The target is the regulatory protein ArsR from Desulfurobacteriaceae.

Target sequence: MVLLSEISKGELIRKAEILKVLGHPERLAILFLVYDKELCVKELMKELQISQPKVSQHVGLMKELGILSFHKEGTKVLYKLDNPEVREIIDTLLKFV

Starting minibinder sequence: SRRRRDLLLILIVAYFLYLAAEEGDDDLIEFNLDIAARGVRNLPEVFRRHPEYRREIKELVRELRRRGYSPRADAYLDEMLEILDAQ

Backbone model:
Amino acid sequence: MVLLSEISKGELIRKAEILKVLGHPERLAILFLVYDKELCVKELMKELQISQPKVSQHVGLMKELGILSFHKEGTKVLYKLDNPEVREIIDTLLKFV
Amino acid sequence: SRRRRDLLLILIVAYFLYLAAEEGDDDLIEFNLDIAARGVRNLPEVFRRHPEYRREIKELVRELRRRGYSPRADAYLDEMLEILDAQ
């Protein structure tokens, strides 16, 4: 694909890995929800109306891959999106609407 | 820069088309094609500025259309071809 010659190979590989994870509606929705705020699993369950095991699986995968980060506030784990490469992709996707 | 932002937009559309091509689940195929179609529909000026990349995207969409998917997936592909051909 000729498009790839204008972006560094390392950047292309990283973007492809991120986009592969985002090709799932529940994972993409999580990233839209945490773009501007921090949410715990319970809040994500409420916003998406999906089960705790499904939320935990999605955020766990995205945390393991470096797509999401988190911090603890008391007994809560709050998920957030501060990875600049992921934010750039999400910012671009937000323009598609 | 505008060029870098344009190329990222085109790359994202291309990758959602690629994800759909690798997918076996009709619902996920339709999801990924919906996202790609939104990019083509809502940002046509980006494709106009980059005719060689527009041509590459058209060729990929045509290949997927020849494969045939669900009616909804094919509708997304037809919409993208109509927009890209009009340029």

All structures and effects described here are computed predictions, judged at the binding interface, and none has been measured.

## Mutant 1: L19→M

Binder L19, in helix 1, rests against target K20. The edit L19→M replaces its branched side chain with a longer, more flexible one.

The change is predicted to be strongly deleterious, and the starting design remains the incumbent. The mutant cannot be placed on the target with confidence, so there are no new contacts to interpret. Why so conservative an exchange has this effect is unclear.

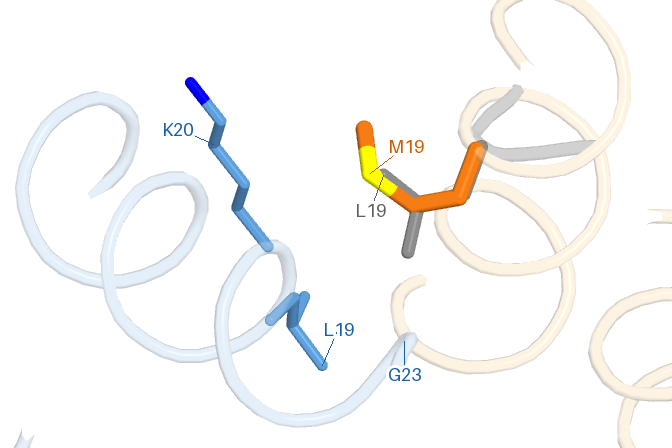
The binder edit L19→M beside target L19, K20 and G23, with the old side chain in gray, the new one in orange and target residues in blue. Only one of the repeated predictions is pictured each time, with dashes for its possible hydrogen bonds; the discussion ignores those that don't recur across predictions.

## Mutant 2: R4→H, L7→F, F31→S, R38→V

In binder helix 1, R4 forms salt bridges with target E11 and E88, despite the nearby positive charge of target K15, and L7 lies against target L3 and E6. In helix 2, F31 covers target G23, H24, P25 and L28, while R38 leans on target F96.

With all four replaced, the modelled interaction gets much weaker, and the incumbent stays. No reliable binding arrangement emerges. Losing the arginine's charge pairing or the phenylalanine's broad surface could each be costly, but the effect cannot be assigned to any one edit.

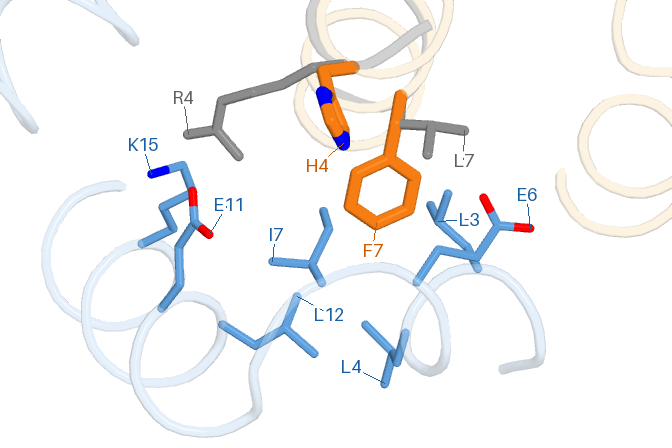
R4→H and L7→F laid onto the incumbent's pose, near target L3, L4, E6, I7, E11, L12 and K15.

## Mutant 3: L43→F

Binder L43 sits in the loop after helix 2 and touches target F96. The edit L43→F keeps the position hydrophobic while making it larger and aromatic.

This is predicted to be beneficial, and the mutant becomes the incumbent. F43 retains the contact with target F96 and also reaches K95. The ring probably covers more nonpolar surface than leucine can, since both an aromatic neighbour and the hydrocarbon stem of a lysine make suitable partners.

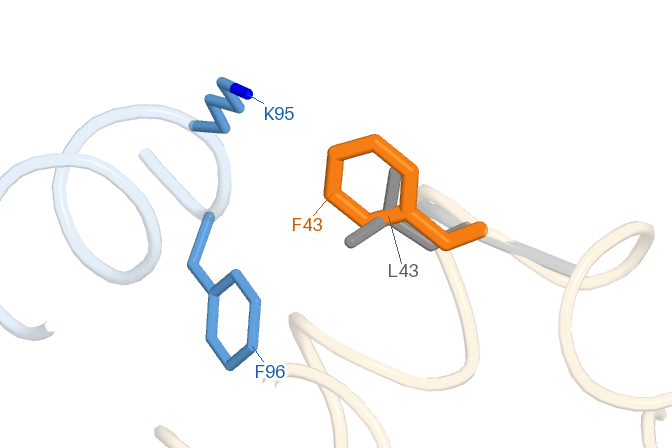
L43→F beside target K95 and F96.

## Mutant 4: N32→R

Binder N32, in helix 2, only grazes target G23. N32→R puts a long, positively charged side chain in its place.

The modelled interaction gets stronger, so R32 joins F43 in the incumbent. The arginine forms a hydrogen bond to the backbone of target G23. Binder F16 now meets G23 too and leaves target L93, while binder L28 draws back from target P25. Glycine has no side chain to shield its backbone, and arginine probably has the reach to exploit that opening.

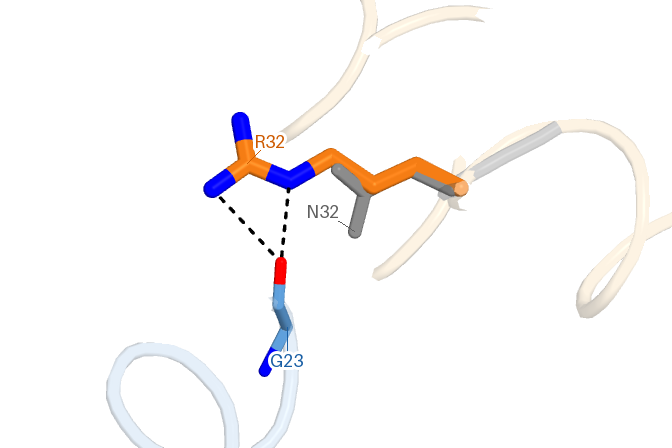
N32→R beside target G23.

## Mutant 5: L19→M

The edit L19→M is now made in a binder carrying R32 and F43. Binder L19 still rests against target K20.

Here the edit is predicted to be neutral, and the incumbent keeps its leucine. M19 contacts target L19 and G23 instead of K20. Binder N42 gains a hydrogen bond to the backbone of target K95, and binder Y15 loses its contact with K20. These gains and losses may roughly cancel. The contrast with mutant 1 shows that an edit's predicted effect can depend on its background, perhaps because a better anchored binder tolerates more local rearrangement.

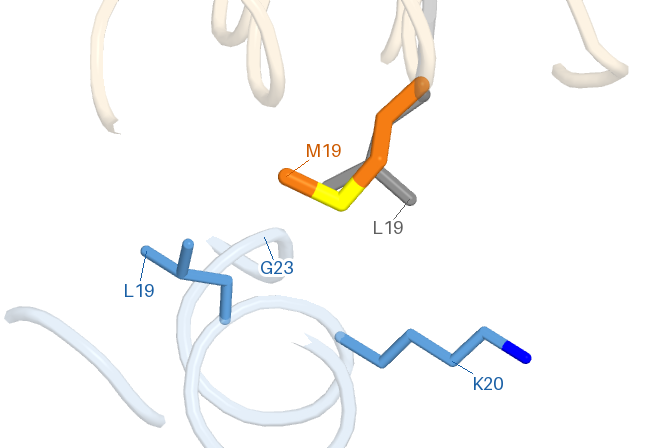
L19→M beside target L19, K20 and G23.

## Mutant 6: R32→S

Binder R32 hydrogen-bonds to the backbone of target G23. R32→S substitutes a side chain that is still polar but short and uncharged.

A much weaker modelled interaction results, and R32 is retained. S32 makes no lasting contact with the target. Binder F16, L19 and E56 also lose their contacts with target G23, K20 and M1, respectively, although binder L7 settles against target E6 and binder L28 returns to P25. Asparagine, arginine and serine can all donate hydrogen bonds, so the likely distinction is length: only arginine spans the gap well.

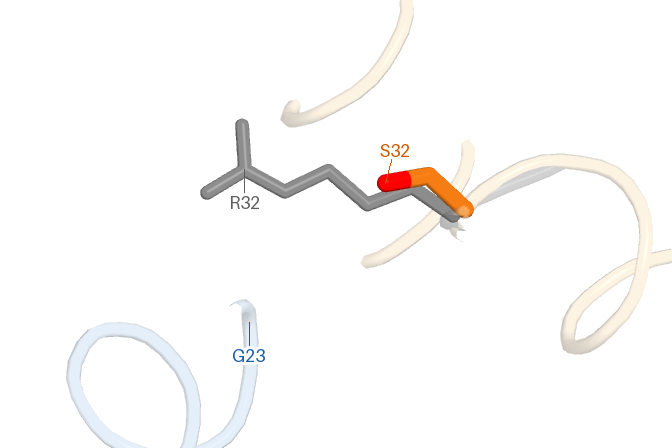
R32→S beside target G23.

## Mutant 7: L7→W, F16→L, L28→H, Y53→W

In the incumbent, binder L7 brushes target L3 and E6, F16 lies over target G23, and binder L28 lightly meets G23 and P25. Binder Y53, in helix 4, sits against target V2 and L3 and hydrogen-bonds to E6.

Together, the edits are predicted to be highly deleterious, and none is kept. W7 reaches target L3 and I7, and H28 meets target H24 and P25. However, L16 falls out of contact, and W53 keeps only target L3. Binder L9 also loses target T92, and binder E56 loses both target M1 and its hydrogen bond to the V2 backbone. The new contacts apparently fail to offset these losses, though the share of each edit is unknown.

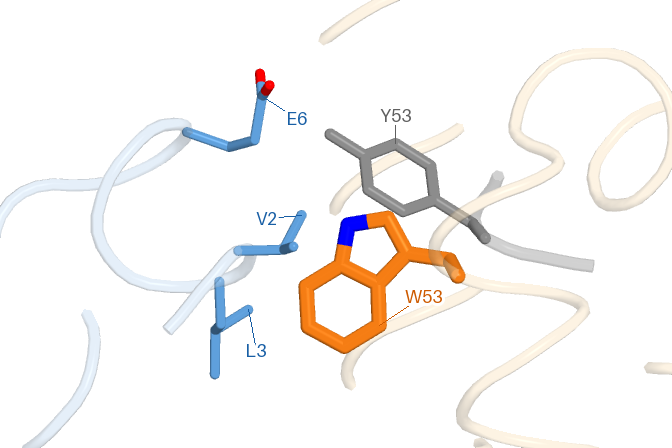
Y53→W beside target V2, L3 and E6.

## Mutant 8: F16→D

Binder F16, in helix 1, lays its ring against target G23. F16→D exchanges it for a short, negatively charged side chain.

The modelled interaction weakens sharply, leaving the incumbent in place. The prediction yields no dependable position for this mutant. A plausible reason is that aspartate both removes the ring's surface and brings a charge close to target L19, L22 and L93, where shedding its bound water would be costly.

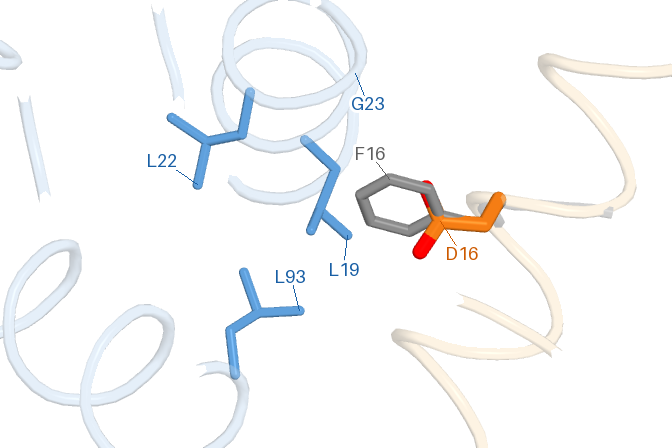
F16→D laid onto the incumbent's pose, near target L19, L22, G23 and L93.

## Mutant 9: R5→P, L9→K, N42→K, E82→R

Binder L9, in helix 1, touches target T92 and F96, and N42, in helix 2, hydrogen-bonds to the backbone of F96. Neither binder R5, early in helix 1, nor E82, in helix 5, has a persistent target contact.

The combination is predicted to be beneficial, and all four edits pass into the incumbent. K9 keeps the contact with target F96 but not T92, K42 only skims target K95 and F96, and P5 and R82 stay clear of the target. Binder L7 gains a contact with target E6, while binder E56 loses its hydrogen bond to the target V2 backbone. These contacts do not explain the improvement, and no single edit can take the credit.

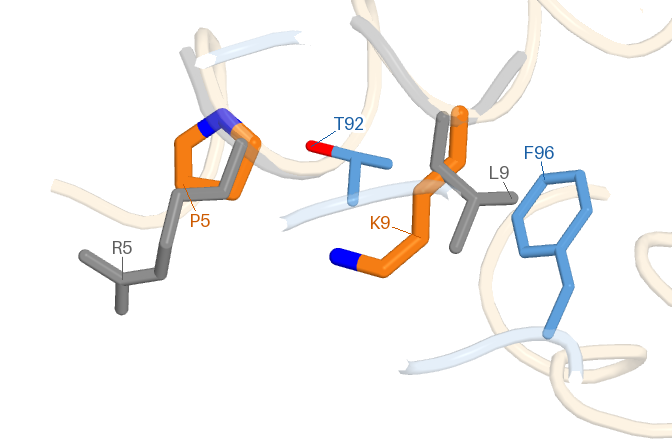
L9→K and R5→P, with target T92 and F96.

## Mutant 10: G24→T

Binder G24 lies in the loop between helices 1 and 2, out of regular contact with the target. G24→T adds a branched side chain that restricts backbone flexibility.

The modelled interaction is essentially unchanged, and the incumbent stands. T24 does not engage the target either, which probably explains why the exchange matters so little.

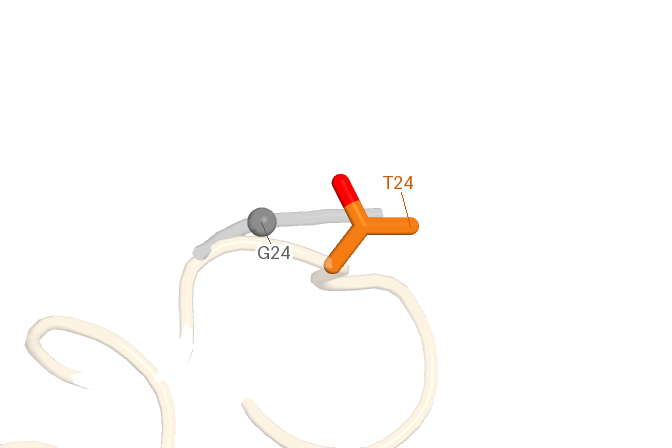
G24→T, with no target residue close enough to be drawn.

## Mutant 11: L7→E

Binder L7 lies against target E6. The edit L7→E introduces a negative charge at this position in helix 1.

The predicted effect is neutral, so L7 stays. E7 touches target L4, S5 and E6, with hydrogen bonds to the S5 side chain and the backbones of S5 and E6. Binder R4 gains a hydrogen bond to the target E6 backbone, and binder L11 and Y53 reach target L4, but Y53 loses its hydrogen bond to E6. New polar contacts need not give a net gain, since each replaces an interaction with water, and here they also come at the expense of an existing bond.

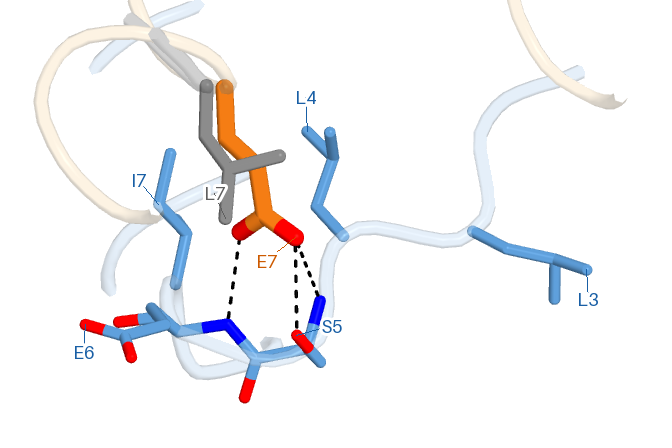
L7→E beside target L3, L4, S5, E6 and I7.

## Mutant 12: F16→L

Binder F16 still covers target G23. F16→L, previously part of mutant 7, is now made alone.

The modelled interaction gets weaker, and the incumbent keeps F16. Leucine makes no sustained contact with the target. Hydrophobicity alone therefore seems insufficient: the position appears to need the reach and flat face of the ring. Leucine's smaller predicted penalty than aspartate's fits a loss of contact without the added cost of a charge.

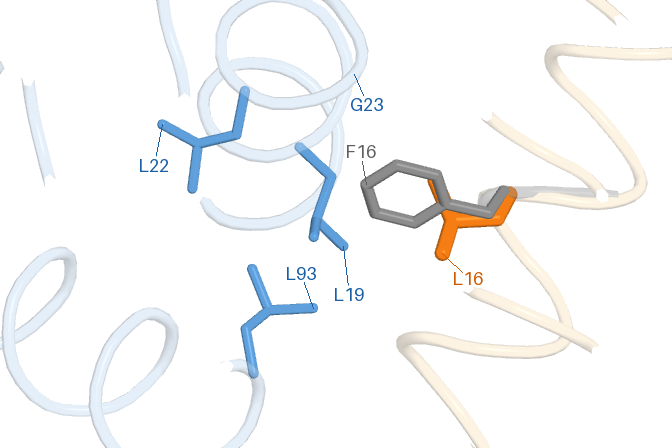
F16→L near target L19, L22, G23 and L93.

## Mutant 13: Y15→I

Binder Y15, in helix 1, spreads across target A16, L19 and K20. Y15→I replaces it with a smaller, branched aliphatic residue.

This is predicted to be neutral and is not carried forward. I15 touches only target L19. That nonpolar contact may supply most of what the position contributes, with the tyrosine's wider reach adding little.

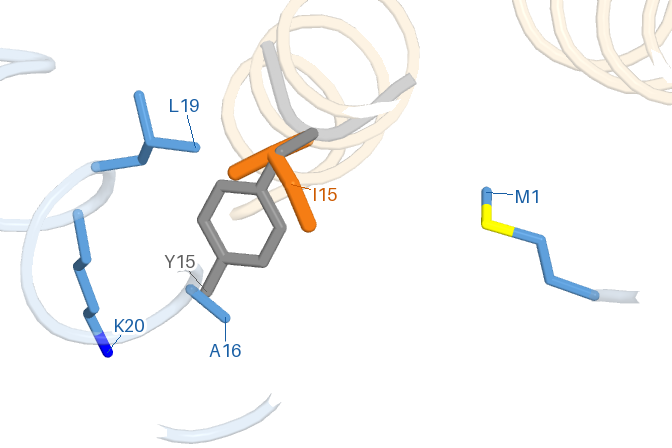
Y15→I near target M1, A16, L19 and K20.

## Mutant 14: R4→Y, L7→H, K9→N, L19→W

All four edits fall in binder helix 1. R4 forms salt bridges with target E11 and E88, L7 touches target E6, K9 leans on target F96, and binder L19 meets target K20.

The mutant's modelled interaction is far weaker, and the incumbent is unchanged. Y4 loses hold of the target, and N9 only grazes target T92 and F96, whereas H7 and W19 preserve the contacts with E6 and K20. Binder E56 gains target L3, and binder Y53 loses target V2. The missing salt bridges are a likely contributor, consistent with mutant 2, but R4 is not changed alone in either case.

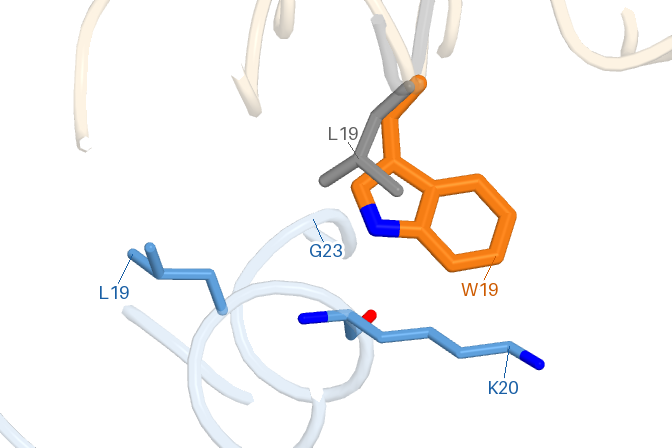
L19→W near target L19, K20 and G23.

## Mutant 15: K9→D

Binder K9 rests against target F96. K9→D shortens the side chain and reverses its charge.

The edit is predicted to be deleterious, so K9 remains. D9 makes only glancing contact with target T92 and F96, and binder L7 loses target E6. Leucine and lysine both offer enough hydrocarbon to lie against F96, whereas aspartate, like asparagine in mutant 14, seems too short and polar. The charge reversal may contribute as well.

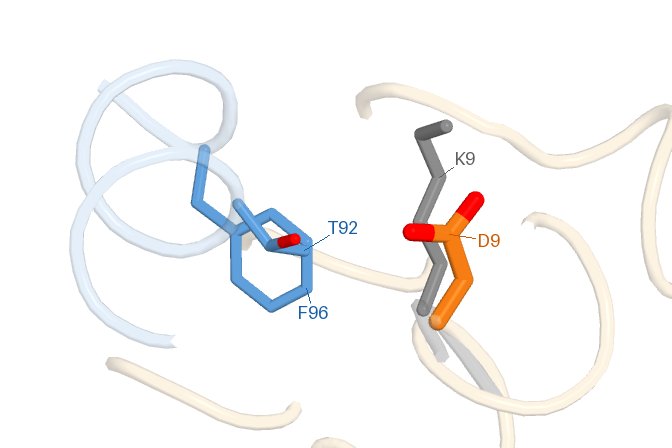
K9→D near target T92 and F96.

## Mutant 16: Y15→M

Binder Y15 contacts target A16, L19 and K20. Y15→M replaces the ring with a flexible, nonpolar chain.

Neither a gain nor a loss is evident in the modelled interaction, and the incumbent keeps Y15. M15 touches target A16 and L19 but not K20. Tyrosine, isoleucine and methionine all reach target L19 and fare similarly, suggesting that this contact matters more than the side chain's exact shape.

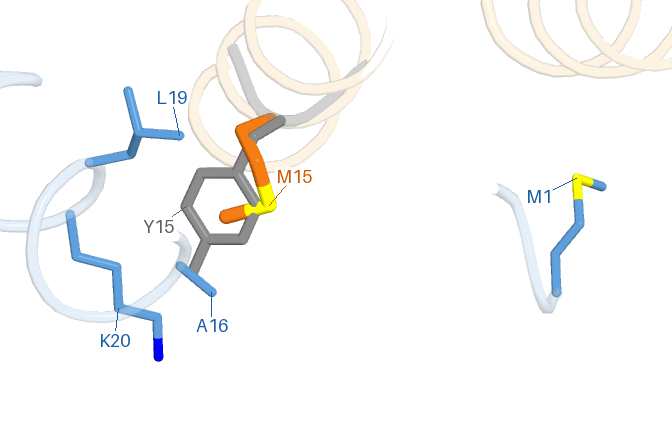
Y15→M near target M1, A16, L19 and K20.

## What the predictions favor

The best design is mutant 9, which carries R5→P, L9→K, N32→R, N42→K, L43→F and E82→R. Its interface is confidently modelled, and its predicted interaction is much stronger than that of the starting design.

Final sequence: SRRRPDLLKILIVAYFLYLAAEEGDDDLIEFRLDIAARGVRKFPEVFRRHPEYRREIKELVRELRRRGYSPRADAYLDEMLRILDAQ

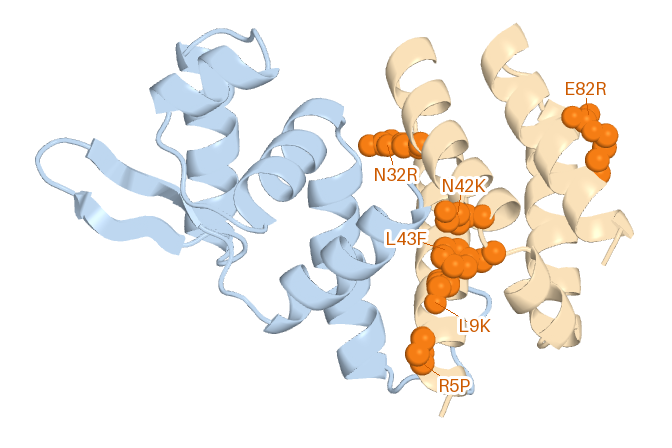
The whole final complex, with the target in pale blue, the binder in pale orange and side chains that differ from the start as orange spheres.

Binder helix 1 supplies a nonpolar face, with L8, I10, L11, I12 and V13 lying along the target and I12 reaching target L19, T92, L93 and F96. None of these binder positions is edited, so their importance rests on the modelled structure alone.

Around target G23, the predictions favor an aromatic ring at binder position 16 and a long hydrogen-bond donor, arginine, at 32, with binder F31 covering the adjoining surface. Around target F96, they favor phenylalanine over leucine at binder position 43 and a side chain with substantial hydrocarbon at 9. Binder R4, paired with target E11 and E88, and binder Y53, against target V2, L3 and E6, also look worth preserving, although they, like F31, are replaced only alongside other edits.

There is more freedom at binder position 15, which accepts several hydrophobic shapes, at 7, which tolerates glutamate, and at 24, which tolerates threonine. Methionine at binder position 19 is tolerated in one background but not another. The clearest changes to avoid, according to the predictions, are shortening the side chains at binder positions 16 and 32 and placing aspartate at 9 or 16, where the target presents largely nonpolar surface.